Side-chain swaps in a minibinder against 1-deoxy-D-xylulose-5-phosphate reductoisomerase

The target was 1-deoxy-D-xylulose-5-phosphate reductoisomerase from Bacteroidota, an enzyme of isoprenoid precursor synthesis. Its site combined β-strands with neighbouring helices and loops, presenting hydrophobic patches among charged residues. The 76-residue binder met it with one strand and three helices.

Target sequence, possibly a single domain: MGAKITIDSATLMNKGLEMIEAKWLFQLRPDQIDVIVHPQSIIHSIVQFEDGSMKAQMGLPDMKLPIQFAMGYPKRMKSAFPRFDFMKYPSLTFEAPDMETFSCLQLAINSMEKSGNMPCIMNAANEVAVAAFLENRIRFNGIPKLIATTMERASFIKEPTFEDYVQTDKEARILATEAI

Starting binder: RKRKKLRKVIIISGSGLSSAEQLADFMLMLIEENPVPLPKERVREYFKRYAAKANEEEKEIARKLLKAFLEMIDEQ

In silico complex, binder last:
């Protein structure tokens, strides 16, 4: 069942968690990670370089280019390049995310910028909030409120150890549960 | 081999990619352009966490992606 994933998609917490994971995995600063809205879904991801060049993965929405690459590696397979017709998609548009509507995305950004154990606090609080919503104990707009309350109340640790993360997770879940 | 210097990664909302597919796209582009060294231990940990939640088809894809990316990182 993908019920949690469905809720994270609806709140855009999924994109916030992707930012946090990208920061960790690729060792980035927060100012090196953006989210933009692209309704046509032709561009899948973009990297920008300091020399002004960019690289983008593009394709029709059903393409799984990283999977096709993995299935052929290390051999070079002839991929069926999508026959993208620019005249069918004459306009590609981009918008800033609506942070007022999707305040969970802003909470994720705030946690990433604060760093330390804050992303751990936020993630634990989100898991509690989503579960509570699915159990009809809070409303949908209660999800970001519960997360924000938990982030305000939990103990901040700038440079957490592994044991600190374990205790952070436990504390955040207790605090979030109490704030339901 | 010269590295380009990374400025930003841009996550596209509405792309239809799962989180794992989104991060795999970035890994592919970043390894090919070699702008930063990717830490192998973090790549392993990411795919371990992904596989823990995955069905059998997804687990097989994750194993192939991990193998490919670790080999590409070793070639840097």
């Amino acid at each position: 069942m993908g019920a949690k994933i469905t809720i994270d998609s609806a709140t855009l917490m999924n994109k916030g968690l992707e930012m946090i994971e990208a920061k960790w995995l690729f060792q980035l600063r927060p100012d090196q990670i953006d989210v933009i809205v692209h309704p046509q879904s032709i561009i899948h991801s973009i990297v920008q370089f300091e020399d002004g060049s960019m690289k983008a993965q593009m394709g029709l929405p059903d393409m799984k280019l990283p999977i096709q690459f993995a299935m052929g590696y290390p051999k070079r397979m002839k991929s069926a390049f999508p026959r993208f017709d620019f005249m069918k998609y004459p306009s590609l548009t981009f918008e800033a995310p609506d942070m007022e509507t999707f305040s969970c995305l802003q909470l994720a950004i705030n946690s990433m910028e604060k760093s330390g154990n804050m992303p751990c606090i936020m993630n634990a609080a989100n898991e509690v909030a989503v579960a509570a919503f699915l159990e009809n104990r809070i409303r949908f707009n209660g999800i970001p409120k519960l997360i924000a309350t938990t982030m305000e109340r939990a103990s901040f640790i700038k440079e957490p150890t592994f044991e600190d993360y374990v205790q952070t997770d436990k504390e955040a879940r207790i605090l979030a549960t109490e704030a339901i | 081999r010269k590295r380009k210097k990374l400025r930003k990664v841009i996550i596209i909302s509405g792309s239809g990619l799962s989180s794992a597919e989104q991060l795999a796209d970035f890994m592919l582009m970043l390894i090919e352009e070699n702008p930063v060294p990717l830490p192998k231990e973090r790549v392993r940990e990411y795919f371990k966490r992904y596989a823990a939640k995955a069905n059998e088809e997804e687990k097989e894809i994750a194993r192939k992606l991990l193998k490919a990316f670790l080999e590409m990182i070793d070639e840097q």

All structures and outcomes here came from prediction, and no affinity was measured. Each round altered the parent sequence, meaning the best binder so far, and was judged against it.

1. Glutamate in place of Met29 greatly reduced predicted binding. The methionine, in the binder's first helix, had rested on target Ser45, Val47, Lys55 and Ala56. Glutamate hydrogen-bonded to target Ser45 and Gln57 but left Lys55 and Ala56, while binder Asp25 lost its own bond to Ser45. The new bonds probably could not repay the cost of burying a charge.

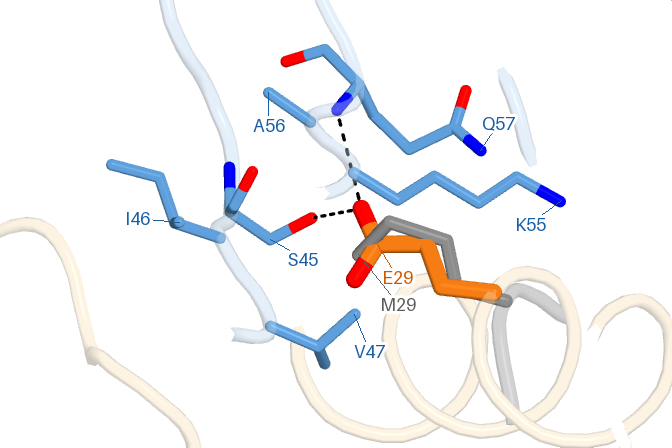
Glutamate (orange) in place of binder Met29 (gray), with target residues including Ser45, Val47 and Gln57 in blue. These views use one predicted model apiece and draw its polar contacts as dashes; only those that persist from model to model count as bonds in the text.

2. Phenylalanine in place of Met72 gave a poorer predicted binder. From the third helix, methionine had reached both Phe69 and Tyr73 of the target, whereas the ring touched only Tyr73. A flexible chain may have fitted this aromatic pair more easily.

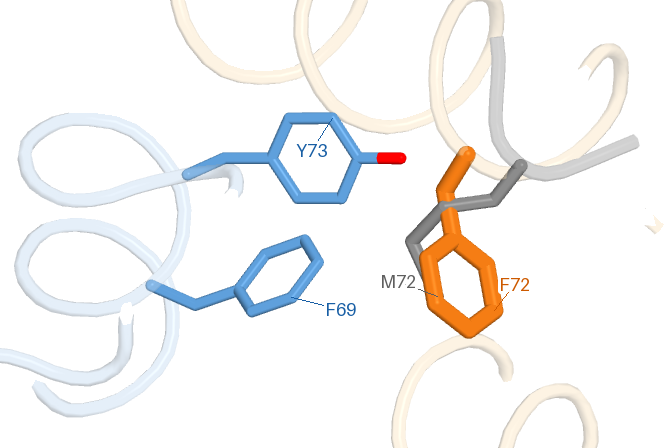
Phenylalanine in place of binder Met72, with target Phe69 and Tyr73.

3. With glycine in place of Leu30, predicted binding was reduced. Leucine had leaned on target Phe26, and glycine made no lasting contact. Besides removing hydrophobic surface, glycine may have loosened the binder's first helix.

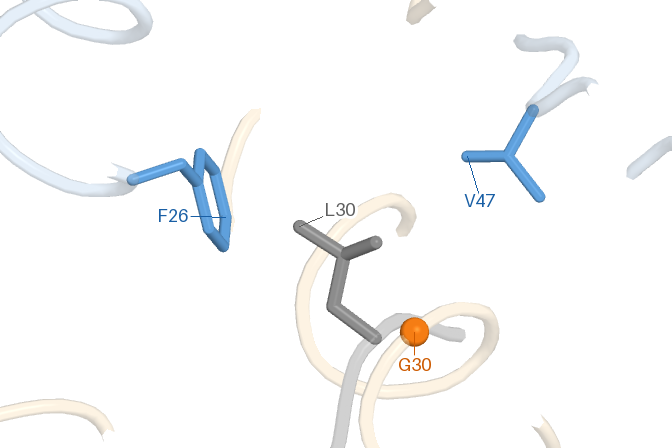
Glycine in place of binder Leu30, with target Phe26 and Val47.

4. Glutamine in place of Lys8, together with tryptophan in place of Arg42, reduced predicted binding. On the binder's strand, position 8 lost its salt bridge to target Asp34. In the second helix, tryptophan stayed against target Trp24 and reached Tyr165, but lacked arginine's hydrogen bond to the Trp24 backbone. Either swap could have been responsible.

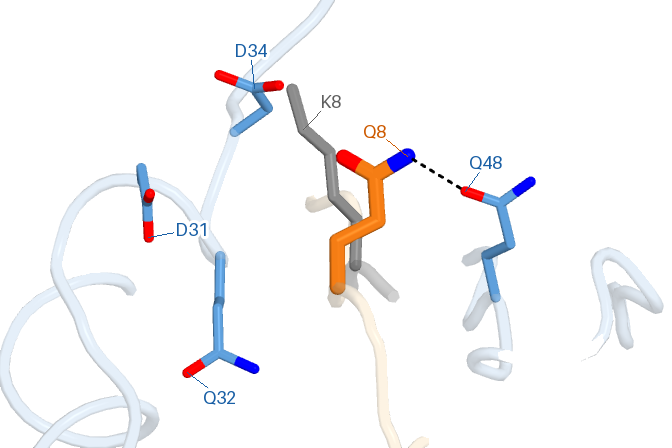
Glutamine in place of binder Lys8, with target Gln32, Asp34 and Gln48.

5. Alanine in place of Ser13 and valine in place of Phe69 produced a better predicted binder, which became the parent sequence. Just past the strand, alanine kept the backbone bond to target Ile36 but gave up contacts with Val37 and His38. Binder Phe69 had only grazed target Phe69, and valine made no consistent contact. Nearby, binder Ala68 met target Ala70, and binder Glu75 hydrogen-bonded to target Tyr73. The third helix may have settled differently, but neither swap could be credited alone.

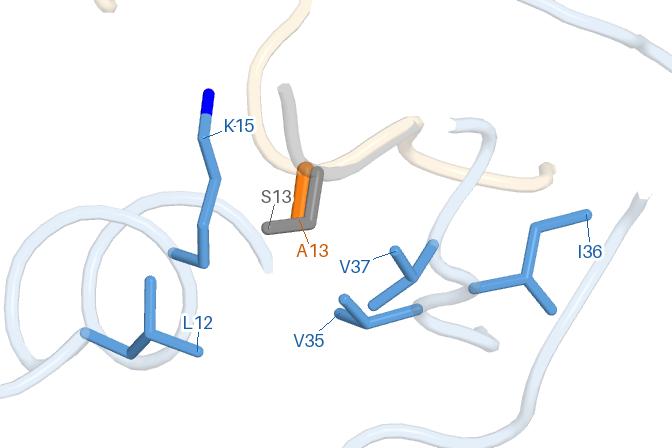
Alanine in place of binder Ser13, with target Lys15, Ile36 and Val37.

6. Aspartate in place of Glu45 improved predicted binding and was carried forward. Both acids lay against target Trp24 from the second helix, so the contacts did not explain the gain.

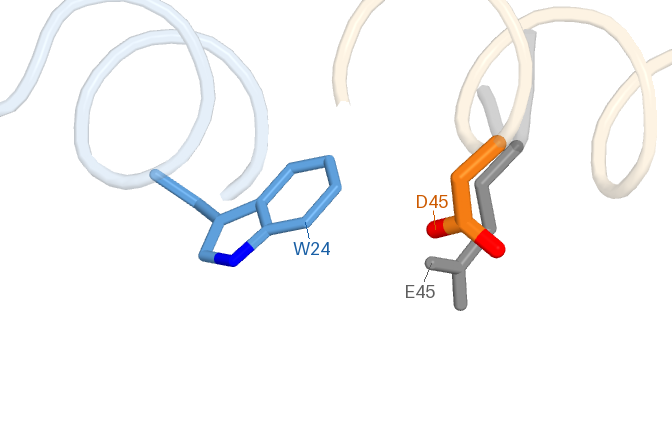
Aspartate in place of binder Glu45, with target Trp24.

7. Lysine in place of Leu28 left predicted binding essentially unchanged, and the parent sequence stood. This first-helix position touched target Phe69 either way, suggesting that lysine's hydrocarbon stem could stand in for leucine.

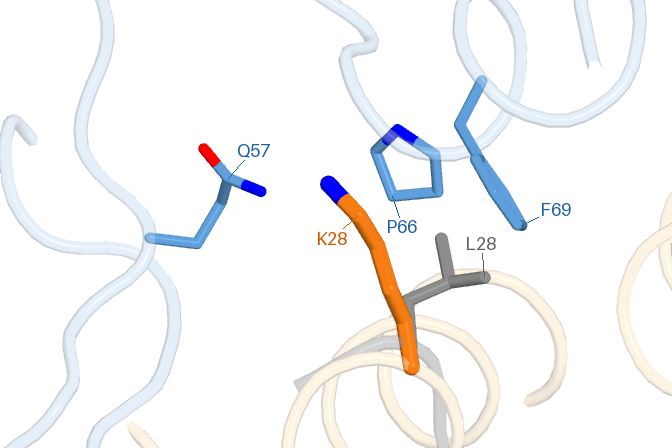
Lysine in place of binder Leu28, with target Gln57, Pro66 and Phe69.

8. Glutamine in place of Lys8, now with isoleucine in place of Glu21, made a far poorer predicted binder. The salt bridge from position 8 to target Asp34 became a hydrogen bond. Early in the first helix, isoleucine touched target Met63 and Pro66, where glutamate had touched Ile67 and paired with the charge of Lys64. Binder Gly16 also lost its backbone bond to that lysine. Lost charge pairing was a plausible cause, though this round could not separate the swaps.

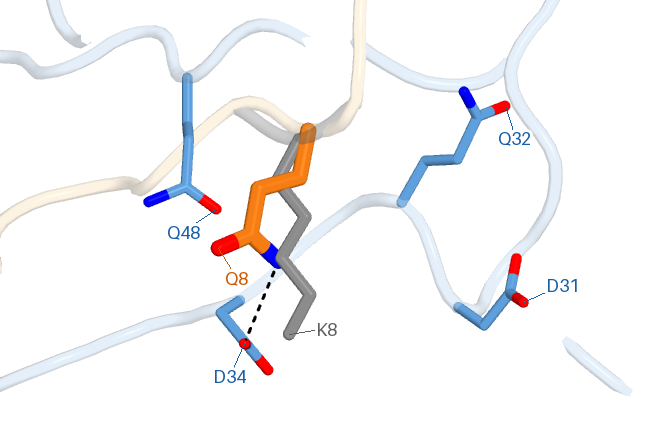
Glutamine in place of binder Lys8, with target Asp31, Gln32 and Asp34.

9. Tyrosine in place of Ser18 sharply reduced predicted binding. Serine, in the loop before the first helix, had only brushed target Glu18 and Lys64, and tyrosine scarcely reached Glu18. Yet binder Arg7, Val9 and Ile11 all lost contacts, so the bulky ring may have disturbed the loop and shifted the strand.

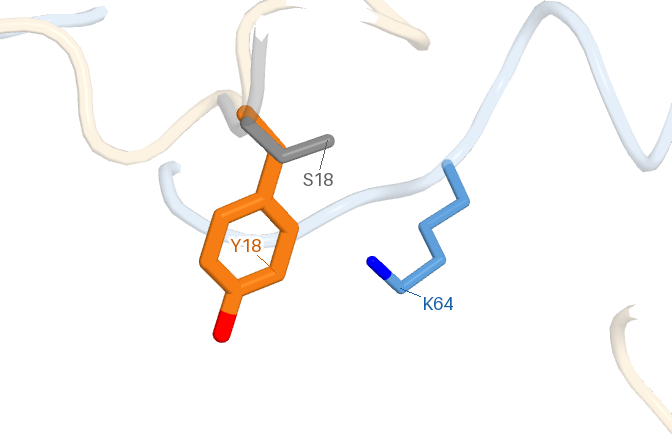
Tyrosine in place of binder Ser18, with target Lys64.

10. With leucine in place of Pro39, predicted binding was about the same, and the swap was not kept. This loop proline had skimmed target Leu25 and Gln27, and leucine skimmed only Gln27, so there was apparently little to lose.

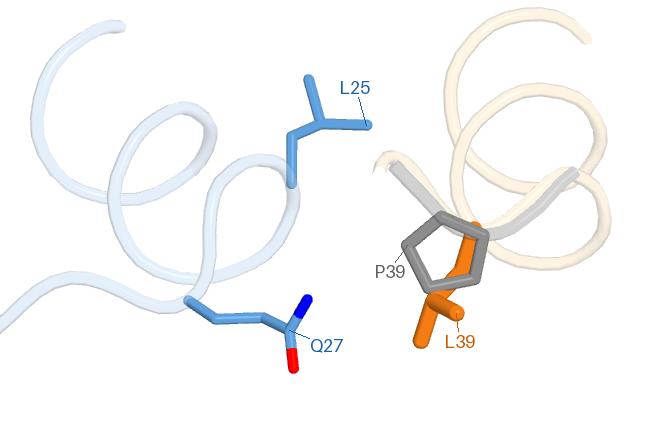
Leucine in place of binder Pro39, with target Leu25 and Gln27.

11. Tyrosine in place of Glu21 gave a much poorer predicted binder. The ring lay on target Met63, Pro66 and Ile67, but target Lys64 again lost both its salt bridge and its bond to binder Gly16. Together with round 8, this suggested that nonpolar contact could not replace the acid here.

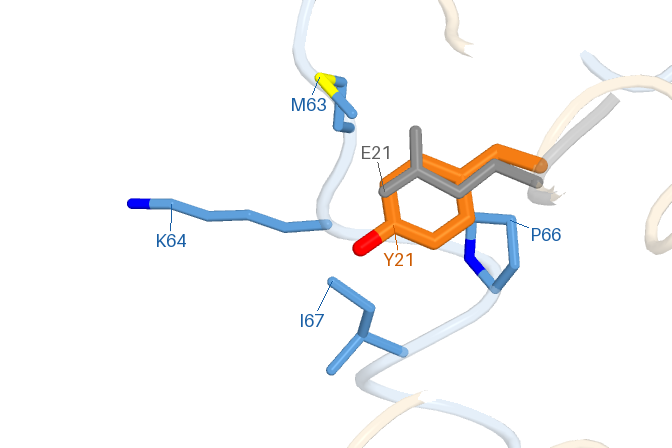
Tyrosine in place of binder Glu21, with target Met63, Lys64, Pro66 and Ile67.

12. Alanine in place of Pro35 improved predicted binding and entered the parent sequence. Both residues touched target Phe49 from the loop after the first helix. Binder Val36 now reached target Phe26 and binder Arg42 reached target Gln27, although binder Met72 left target Phe69. Freed of proline's ring, the loop perhaps fitted more closely.

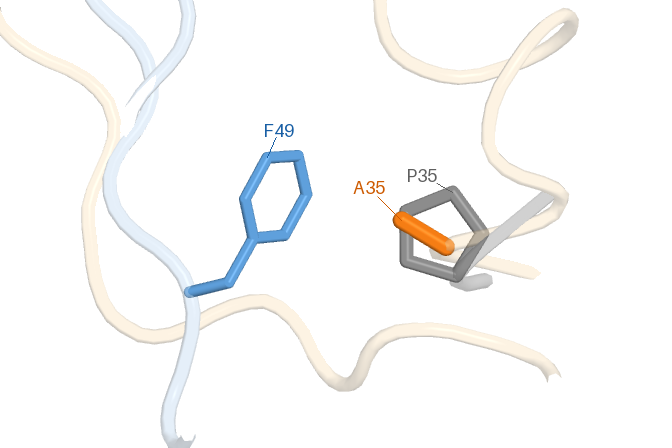
Alanine in place of binder Pro35, with target Phe49.

13. Methionine in place of Ile11, combined with histidine in place of Met27, greatly reduced predicted binding. Methionine preserved the strand's backbone bonds but traded target Val35 for Lys15. Histidine, in the first helix, still met target Leu25 and Phe26, setting a polar ring on a hydrophobic patch. That mismatch, the loss of a strand-favoring β-branched residue, or both could have been to blame.

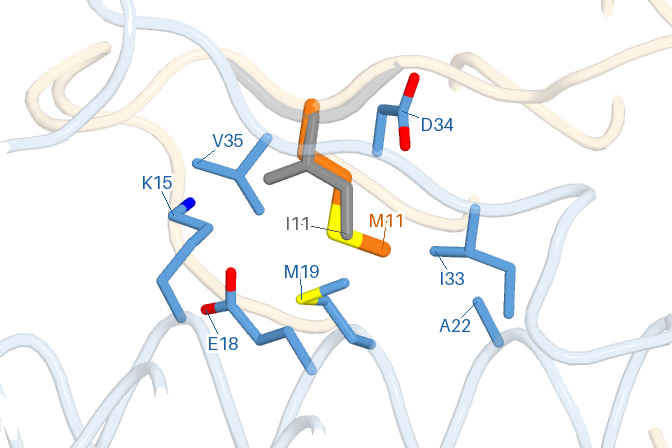
Methionine in place of binder Ile11, with target Lys15, Glu18, Met19 and Val35.

14. Isoleucine in place of Phe26 made no clear difference to predicted binding and was set aside. It kept this first-helix position against target Phe26 and Ser45 while losing Val47, so a smaller hydrophobic side chain seemed sufficient.

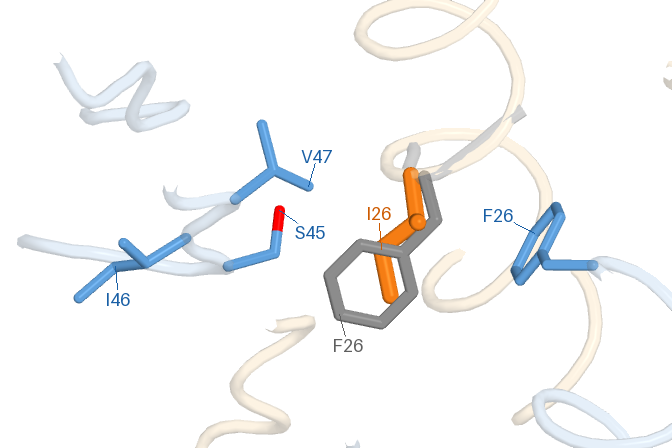
Isoleucine in place of binder Phe26, with target Phe26, Ser45 and Val47.

15. With aspartate in place of Ser19, predicted binding was roughly unchanged, and serine stayed. At the start of the first helix, serine had hydrogen-bonded to target Glu18. Aspartate formed a salt bridge with target Lys15 but sat near the like charge of Glu18, and the effects may have cancelled.

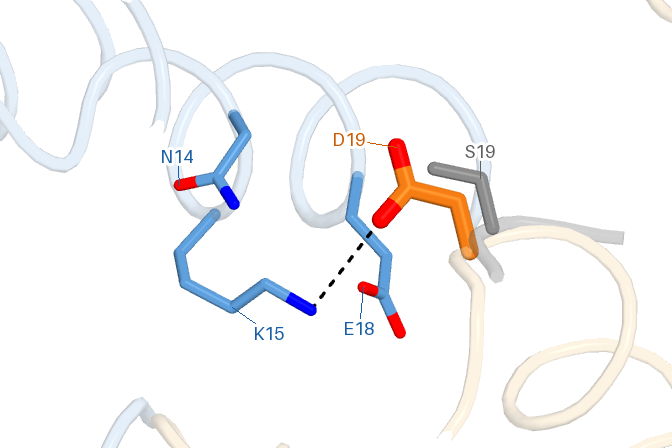
Aspartate in place of binder Ser19, with target Asn14, Lys15 and Glu18.

16. Arginine in place of Lys5 yielded a comparable predicted binder and was not adopted. In the loop before the strand, both residues lay against target Glu50 and bonded to it backbone to backbone, an interaction that should depend little on the side chain.

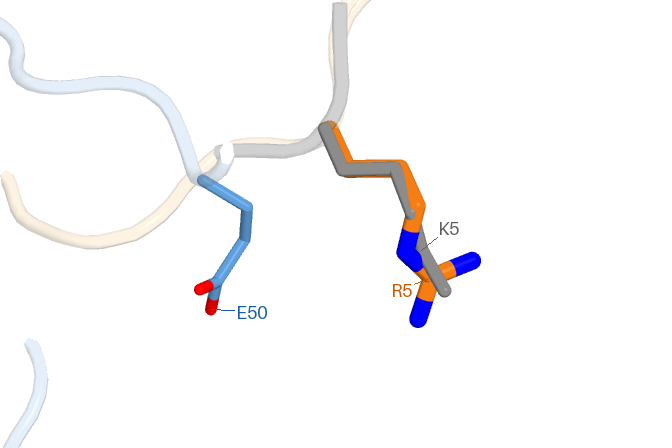
Arginine in place of binder Lys5, with target Glu50.

17. Valine in place of Arg42 left predicted binding about level, so arginine remained. Valine touched target Leu25, giving up Gln27 and Trp24, including the backbone hydrogen bond. That bond therefore looked dispensable, and its loss alone was unlikely to explain round 4.

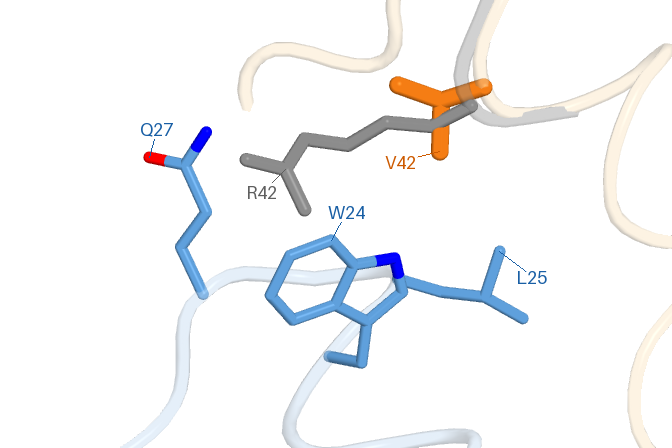
Valine in place of binder Arg42, with target Trp24, Leu25 and Gln27.

The best design overall was the parent sequence from round 12. It carried Ala13, Ala35, Asp45 and Val69, and was a far better predicted binder than the start, with a confidently modelled interface.

Its sequence: RKRKKLRKVIIIAGSGLSSAEQLADFMLMLIEENAVPLPKERVRDYFKRYAAKANEEEKEIARKLLKAVLEMIDEQ

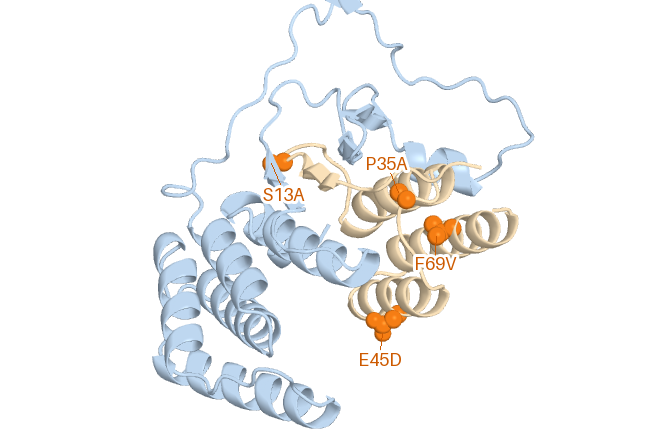
The whole final complex, with the target pale blue, the binder pale orange and side chains that differ from the start as orange spheres.

The predictions favored a binder whose strand, residues 7 to 12, paired with the target's backbone while its first helix covered the adjoining hydrophobic surface. In that helix they favored nonpolar side chains, Met29 and Leu30, against target Val47 and Phe26, and an acid at binder position 21 facing target Lys64. Binder Lys8, Ile11 and Met27 also seemed worth keeping, though they were changed only in paired swaps. Elsewhere in the binder, the preferences were for serine over tyrosine at 18, alanine over proline at 35, aspartate over glutamate at 45, methionine over phenylalanine at 72, and Ala13 with Val69 as a pair. Positions 5, 19, 26, 28, 39 and 42 each tolerated the lone swap tried there. The predictions argued against burying a charge at 29, stripping the side chain from 30, adding bulk at 18, or trading the salt bridge at 21 for hydrophobic contact.